# Designing a nanobody against a PIN domain nuclease

The target is the PIN domain nuclease of a toxin-antitoxin system from the Bacteroidota/Chlorobiota group.

Target sequence: MPFLLDTHTFIWFINGDPNLPKGVIKEIQSLKNQCFISIASIWEIAIKSKLGKLSFSGGFDKLEEFLTENQIEILPITFNHIQTLNELDFQHRDPFDRILIAQGISEKITILTMDQNFKLYNVTVLW

Starting nanobody, numbered sequentially rather than by an antibody scheme: DVQLVESGGGLVQPGGSLRLSCAASESRFRRIFAAWYRQGPGEQRELVAVIFFFGSTRYADSVKGRFTISRDNAKNMVYLLMSNLRPEDTAVYYCNRLYAEPWGQGTQVTVSS

Predicted starting complex, target first:
Amino acid sequence: MPFLLDTHTFIWFINGDPNLPKGVIKEIQSLKNQCFISIASIWEIAIKSKLGKLSFSGGFDKLEEFLTENQIEILPITFNHIQTLNELDFQHRDPFDRILIAQGISEKITILTMDQNFKLYNVTVLW
Amino acid sequence: DVQLVESGGGLVQPGGSLRLSCAASESRFRRIFAAWYRQGPGEQRELVAVIFFFGSTRYADSVKGRFTISRDNAKNMVYLLMSNLRPEDTAVYYCNRLYAEPWGQGTQVTVSS
Repeated sequence: MPFLLDTHTFIWFINGDPNLPKGVIKEIQSLKNQCFISIASIWEIAIKSKLGKLSFSGGFDKLEEFLTENQIEILPITFNHIQTLNELDFQHRDPFDRILIAQGISEKITILTMDQNFKLYNVTVLW
Repeated sequence: DVQLVESGGGLVQPGGSLRLSCAASESRFRRIFAAWYRQGPGEQRELVAVIFFFGSTRYADSVKGRFTISRDNAKNMVYLLMSNLRPEDTAVYYCNRLYAEPWGQGTQVTVSS
């Protein structure tokens, strides 16, 4: 089953943060599941890390190693994703969340997120 | 899925030490949070220790300071070093991915009183 990790879920996974629920950990660890991180999330991490607003185990330089070692694929942004984004209602304003939602809708991927605002959209969420 | 096999159990006197080993059958072990669990006679299985990808660890309060979990990714191995063993540490010890099923046969640790 394909899953798209939101930025916060991904950071919690890297850090081994106890806020990550048992069910989410089980799904990410299962080799039956295909796990993705959006290139938009990577961009968000780069910004926040540079601004000193985000820290995580290994630092930004180790991110590619983590993705490869854990078989987490980068989901690129496509024109179809932007078309879906352009049609999305303004239920909230976070541009990184909005593109993740658009990717989830367009690709029919379940998003692993605790953010209840994602439920306002036609996207499947797991937490 | 990854098959994990426990070994290294045995009979130990109180205050003694023992090192348990967990071998993974696949190179894809890397995405897995590795964990040790134990189940004593008539008890429910409990989480003992967890090790995360970049080496951070967590322990049950009952073993904190006495047990050390570690991993060797090159050998696809996870270890549990148990020190200052007590009779209440007597259990079958299981290695698994965090919160995963099914369980292996485990390895028996007996601390004689």

Every structure and binding outcome here is a computational prediction, not a measurement.

1. What does swapping Arg58 to Lys and Ala100 to Met do to the nanobody's binding? Result: It enhances predicted binding, and both swaps are kept. In CDR2, Arg58 hydrogen-bonds to the backbone of target Gly16 and rests on Pro18, whereas Lys only grazes them. In CDR3, Ala100 has no steady contact, but Met reaches target Lys26 and Gln29, while binder Leu98 leaves target Ile25. The longer side chain may supply the gain, though neither swap is tested alone.

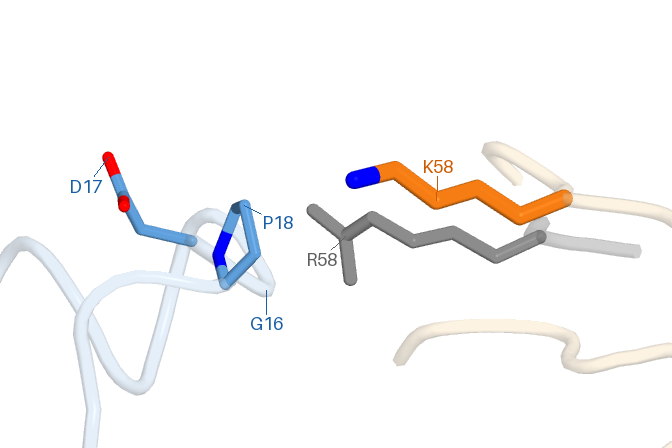
Arg58 to Lys near target Gly16, Asp17 and Pro18, with the old side chain gray, the new one orange and target residues blue. These views use one predicted model apiece and draw its polar contacts as dashes; the description keeps to bonds found in a majority of the models.

2. Is swapping Tyr99 to Ala likely to hurt the interaction? Result: Yes, it likely hurts it badly. The CDR3 tyrosine lies against target Lys22, Ile25 and Lys26, and with Ala the complex cannot be placed reliably. A broad ring probably suits this patch because it covers both the isoleucine and the hydrocarbon stems of the lysines.

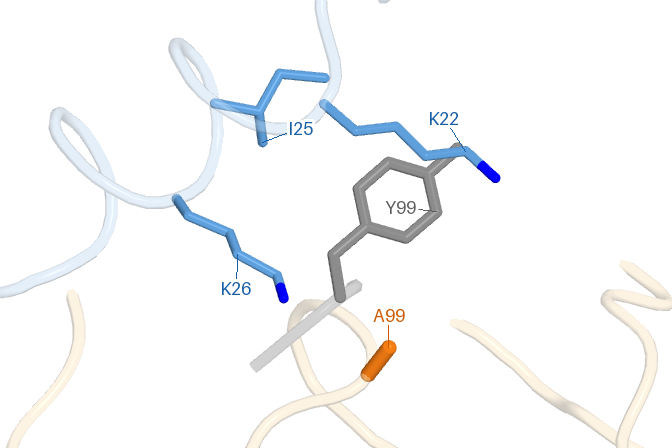
Tyr99 to Ala beside target Lys22, Ile25 and Lys26.

3. Is the interaction likely to be reinforced by swapping Phe52 to Ala? Result: Yes, likely reinforced a great deal, and the swap is carried forward. The CDR2 phenylalanine presses on target Gly16, which Ala hardly reaches. Meanwhile, binder Arg30 gains packing against target Ile28 and Gln29 and a hydrogen bond to the Ser30 backbone. Removing the ring may let the nanobody seat CDR1 more closely.

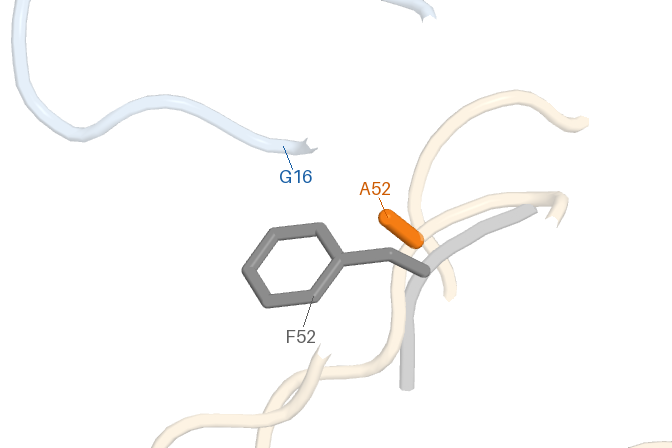
Phe52 to Ala next to target Gly16.

4. Can the Met100 to Ile variant out-bind the best design so far? Result: No, it is predicted to fall short. Ile keeps Met's contacts with target Lys26 and Gln29 but misses Ser30. Binder Tyr99 also loses target Lys26, although binder Ile32 gains a backbone hydrogen bond to target Gln29. A long, flexible chain seems to fit here better than a short, branched one.

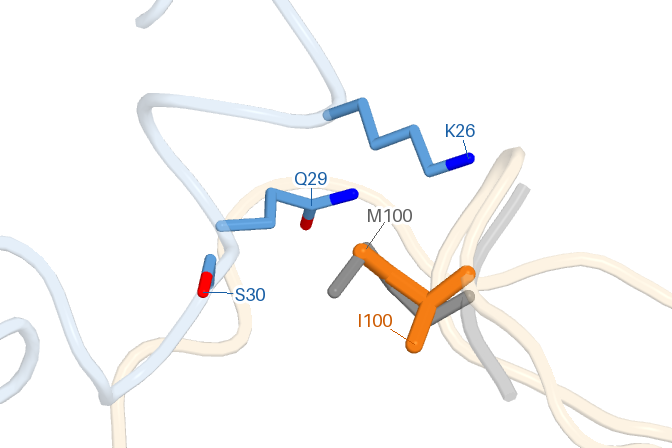
Met100 to Ile with target Lys26, Gln29 and Ser30.

5. Which way does swapping Phe53 to Val and Arg97 to Pro shift affinity? Result: Downward; affinity likely drops sharply. In CDR2, Phe53 spans target Phe66, Glu69 and Asn70, while Val touches Ile14 and Phe66. In CDR3, Arg97 packs against target Gln29 and hydrogen-bonds to its backbone, a bond proline cannot donate. Either loss could account for the drop.

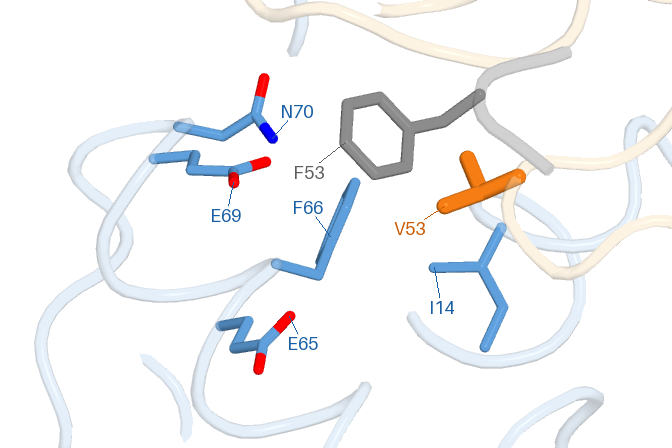
Phe53 to Val among target Ile14, Glu65, Phe66, Glu69 and Asn70.

6. Does swapping Ile32 to Val and Phe53 to Leu improve, impair or maintain binding? Result: It likely impairs it severely. At CDR1 position 32, Val holds target Phe13 and Phe66 but loses Asn70. Leu53 keeps only target Phe66, and binder Phe54 slips off target Lys62. Both swaps preserve hydrophobic character, which suggests that size and shape matter too.

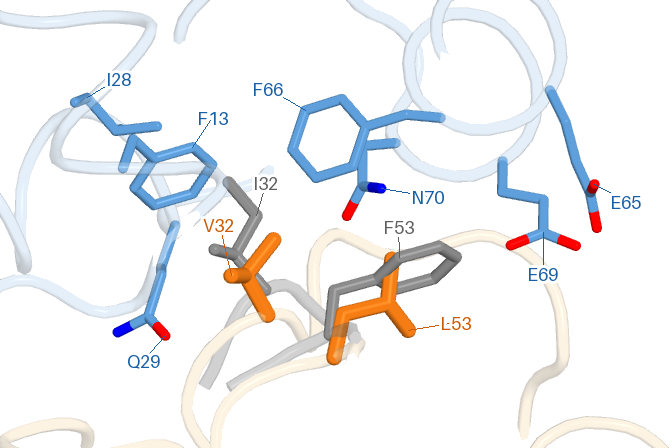
Ile32 to Val and Phe53 to Leu, with target Phe13, Phe66, Glu69 and Asn70 among the residues drawn.

7. What does swapping Ser56 to Ile and Lys58 to Arg do to binding? Result: It leaves predicted binding about the same, and neither swap is kept. In CDR2, Ser56 hydrogen-bonds to the backbone of target Asn15, whereas Ile packs against Asn15 and Ser57. Lys58 has no steady partner, and Arg merely brushes target Gly16. The new packing may offset the lost bond.

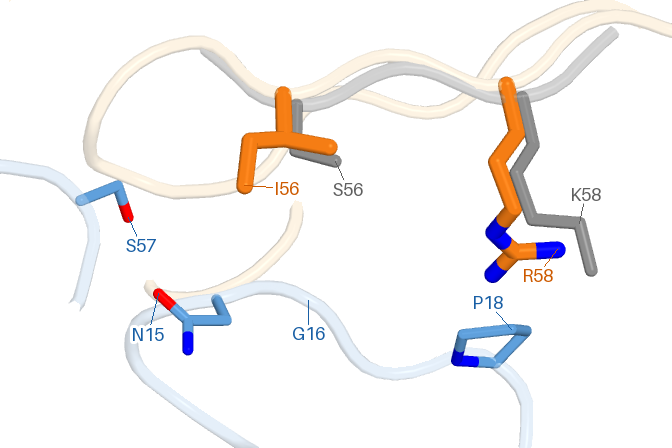
Ser56 to Ile and Lys58 to Arg near target Asn15, Gly16, Pro18 and Ser57.

8. Would swapping Lys58 to Arg and Tyr99 to Asp be likely to hurt the interaction? Result: Yes, it likely does. Neither residue at position 58 holds a steady contact. Asp99 forms salt bridges with target Lys22 and Lys26 but gives up the ring's packing on Lys22 and Ile25, and binder Leu98 loses its backbone bond to target Gln29. Exposed charge pairs compete with water and may not repay the lost nonpolar contact.

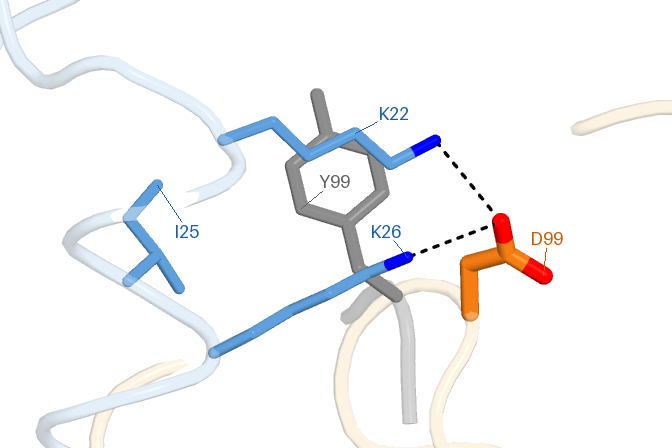
Tyr99 to Asp facing target Lys22, Ile25 and Lys26.

9. Is the interaction likely to be reinforced by swapping Arg31 to Gly and Tyr99 to Arg? Result: No, likely undermined badly, with no dependable model of the complex. In CDR1, Arg31 forms a salt bridge with target Glu69 and bonds through its backbone to Asn70. Gly cannot make that bridge, and Arg99 would put a positive charge beside two target lysines. Both could contribute.

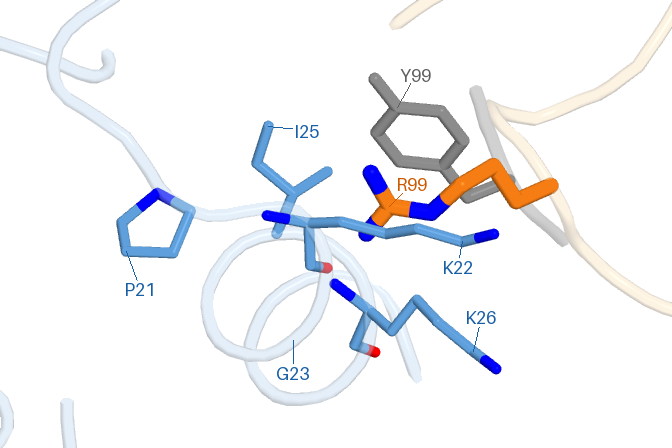
Tyr99 to Arg, with the variant laid onto the earlier design's pose near target Lys22, Ile25 and Lys26.

10. Can the Ile32 to Arg variant out-bind the best design so far? Result: No, it is predicted to fall far short, and its placement is uncertain. Ile32 nestles against target Phe13, Phe66 and Asn70. This largely nonpolar site probably cannot accommodate a long, charged side chain.

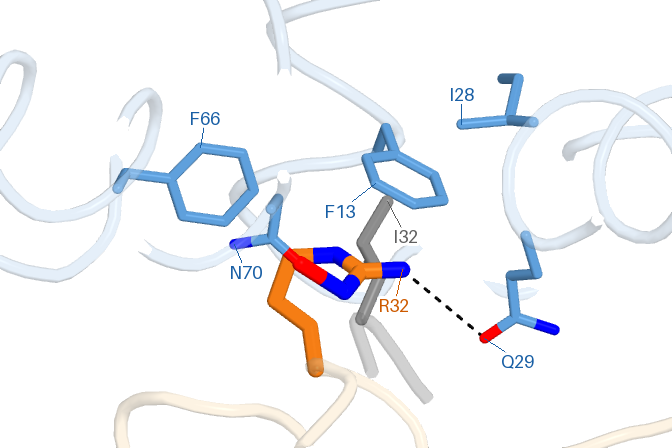
Ile32 to Arg amid target Phe13, Ile28, Gln29, Phe66 and Asn70.

11. In which direction does swapping Arg28 to Ile and Ala34 to Met move affinity? Result: Upward; affinity likely rises, and both CDR1 swaps are kept. Arg28 skims target Thr68 and Gln71, Ile skims Leu31, and position 34 has no steady contact either way. Nearby, binder Phe29 gains target Gln71, and binder Ile32 gains a backbone hydrogen bond to target Gln29. The swapped residues' own contacts do not explain the gain, which may come through loop shape.

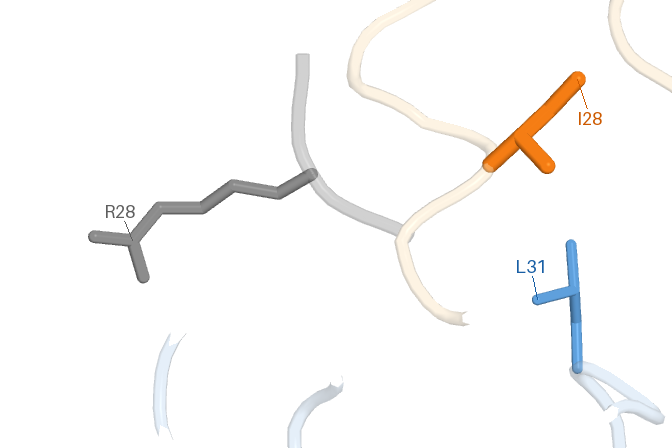
Arg28 to Ile near target Leu31, with the earlier binder laid onto the variant's pose.

12. Is binding improved, impaired or maintained by swapping Ile28 to Tyr and Phe33 to Ile? Result: Likely impaired, by a wide margin. Tyr28 finds no lasting partner. In CDR1, Phe33 touches target Phe13, Gly16, Leu20 and Ile25, and Ile keeps only the first two, plus the backbone bond to Gln29. Binder Arg31 also loses its salt bridge to target Glu69. An underfilled hydrophobic site is a plausible cause.

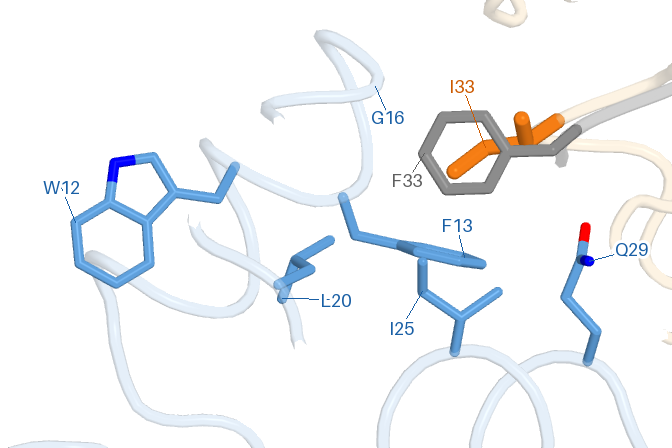
Phe33 to Ile with target Trp12, Phe13, Gly16, Leu20, Ile25 and Gln29.

13. What happens to binding on swapping Leu98 to Asn and Tyr99 to Trp? Result: Predicted binding is greatly impaired, and no trustworthy arrangement emerges. Before the swaps, Leu98 bonds through its backbone to target Gln29, and Tyr99 covers target Lys22, Ile25 and Lys26. Asn may alter the CDR3 backbone, or Trp may be too bulky; this variant cannot separate the two.

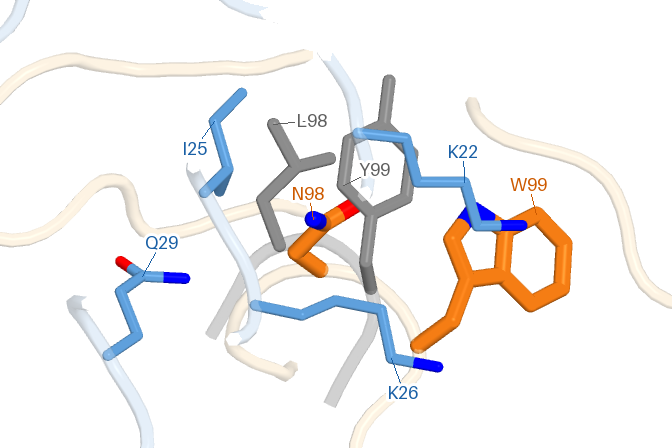
Leu98 to Asn and Tyr99 to Trp, with the variant laid onto the earlier design's pose near target Lys22, Ile25, Lys26 and Gln29.

14. Is swapping Ile32 to Thr and Phe53 to Leu likely to harm the interaction? Result: Yes, it likely harms it greatly. The more polar Thr32 leaves target Phe13, Phe66 and Asn70 and rests only on Gln29. Leu53 touches target Phe13 and Phe66 but loses Glu65, Glu69 and Asn70. Binder Arg31 makes new contacts, apparently too little to make up for the poorer packing around target Phe66.

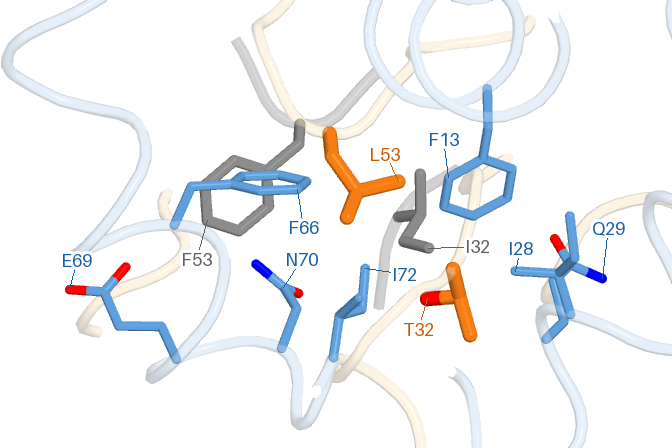
Phe53 to Leu and Ile32 to Thr, with target Phe13, Gln29, Phe66, Glu69 and Asn70 among the residues drawn.

15. Is the interaction likely to be strengthened by swapping Leu98 to Val and Tyr99 to Asp? Result: No, likely undermined severely, with no reliable docking. Asp removes the ring from target Lys22, Ile25 and Lys26, while branched Val may disturb the backbone that bonds to target Gln29. The drop exceeds that of variant 8, which also has Asp99, hinting that Leu98 matters, although the variants differ elsewhere too.

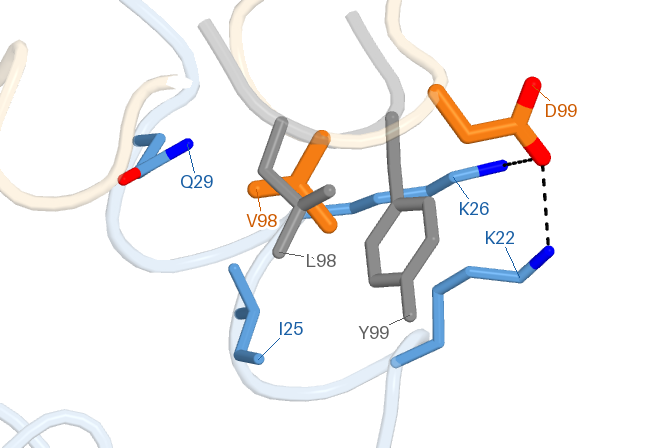
Tyr99 to Asp and Leu98 to Val beside target Lys22, Ile25, Lys26 and Gln29.

16. Can the variant swapping Phe33 to Leu and Phe53 to Thr out-bind the best design so far? Result: No, it is predicted to trail far behind. Leu33 keeps most of the ring's contacts but misses target Leu20, and Thr53 retains only target Phe66. The nanobody shifts, pulling its Phe29 off target Leu31 and Gln71. The two rings probably help fix its position.

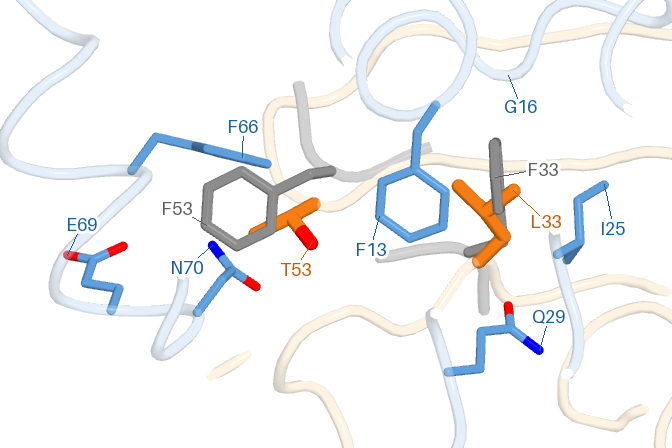
Phe33 to Leu and Phe53 to Thr, with target Phe13, Ile25, Phe66 and Glu69 among the residues drawn.

17. Which way does affinity go on swapping Ile32 to Phe and Phe33 to Leu? Result: Downward; it likely drops steeply. Phe32 loses target Phe13, Phe66 and Asn70 and the backbone bond to Gln29, on which it now only packs. Leu33 again misses target Leu20. The ring seems too large for the isoleucine's site, though the swaps may share the cost.

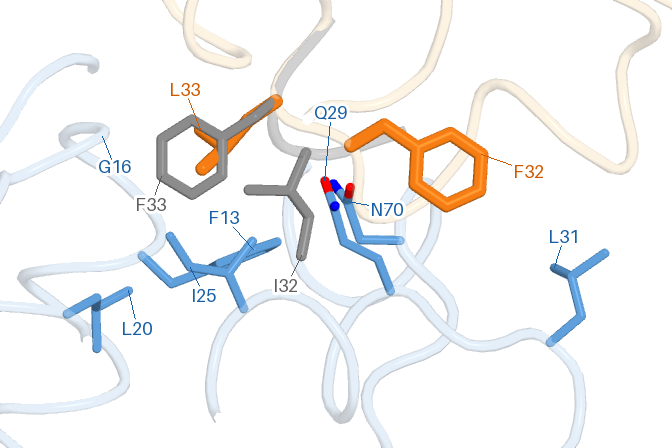
Phe33 to Leu and Ile32 to Phe, with target Phe13, Leu20, Gln29 and Asn70 among the residues drawn.

The best design overall is variant 11, which carries Arg28 to Ile, Ala34 to Met, Phe52 to Ala, Arg58 to Lys and Ala100 to Met. Its interface is modelled with confidence, and it is predicted to bind far better than the starting nanobody.

Final sequence: DVQLVESGGGLVQPGGSLRLSCAASESIFRRIFMAWYRQGPGEQRELVAVIAFFGSTKYADSVKGRFTISRDNAKNMVYLLMSNLRPEDTAVYYCNRLYMEPWGQGTQVTVSS

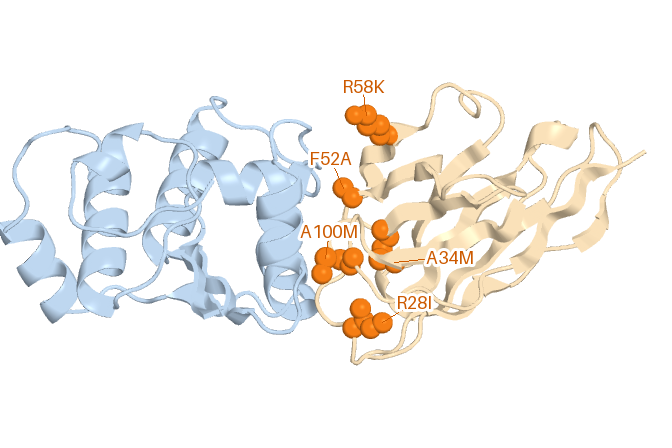
The whole final complex, with the target pale blue, the binder pale orange and side chains that differ from the start shown as orange spheres.

The predictions favor a binder that closely fits the target's hydrophobic surface. Binder Ile32 sits against target Phe13 and Phe66, Phe33 reaches target Leu20 and Ile25, and Phe53 and Phe54 both meet target Phe66. In CDR3, the preference is for Tyr99 across target Lys22, Ile25 and Lys26, and for a flexible Met100 extending to target Ser30.

Polar contacts complete the modelled interface. Target Gln29 hydrogen-bonds to the backbone of binder residues 32, 33 and 98, and its own backbone bonds to binder Arg97. Binder Arg30 ties down several target backbone groups, and Arg31 pairs with target Glu69.

The predictions favor a small residue at binder position 52, and argue against charge at 32 and Ala at 99. On the evidence of paired swaps, they also discourage resizing Ile32, replacing the rings at 33 and 53 with smaller side chains, and trading Tyr99's packing for salt bridges.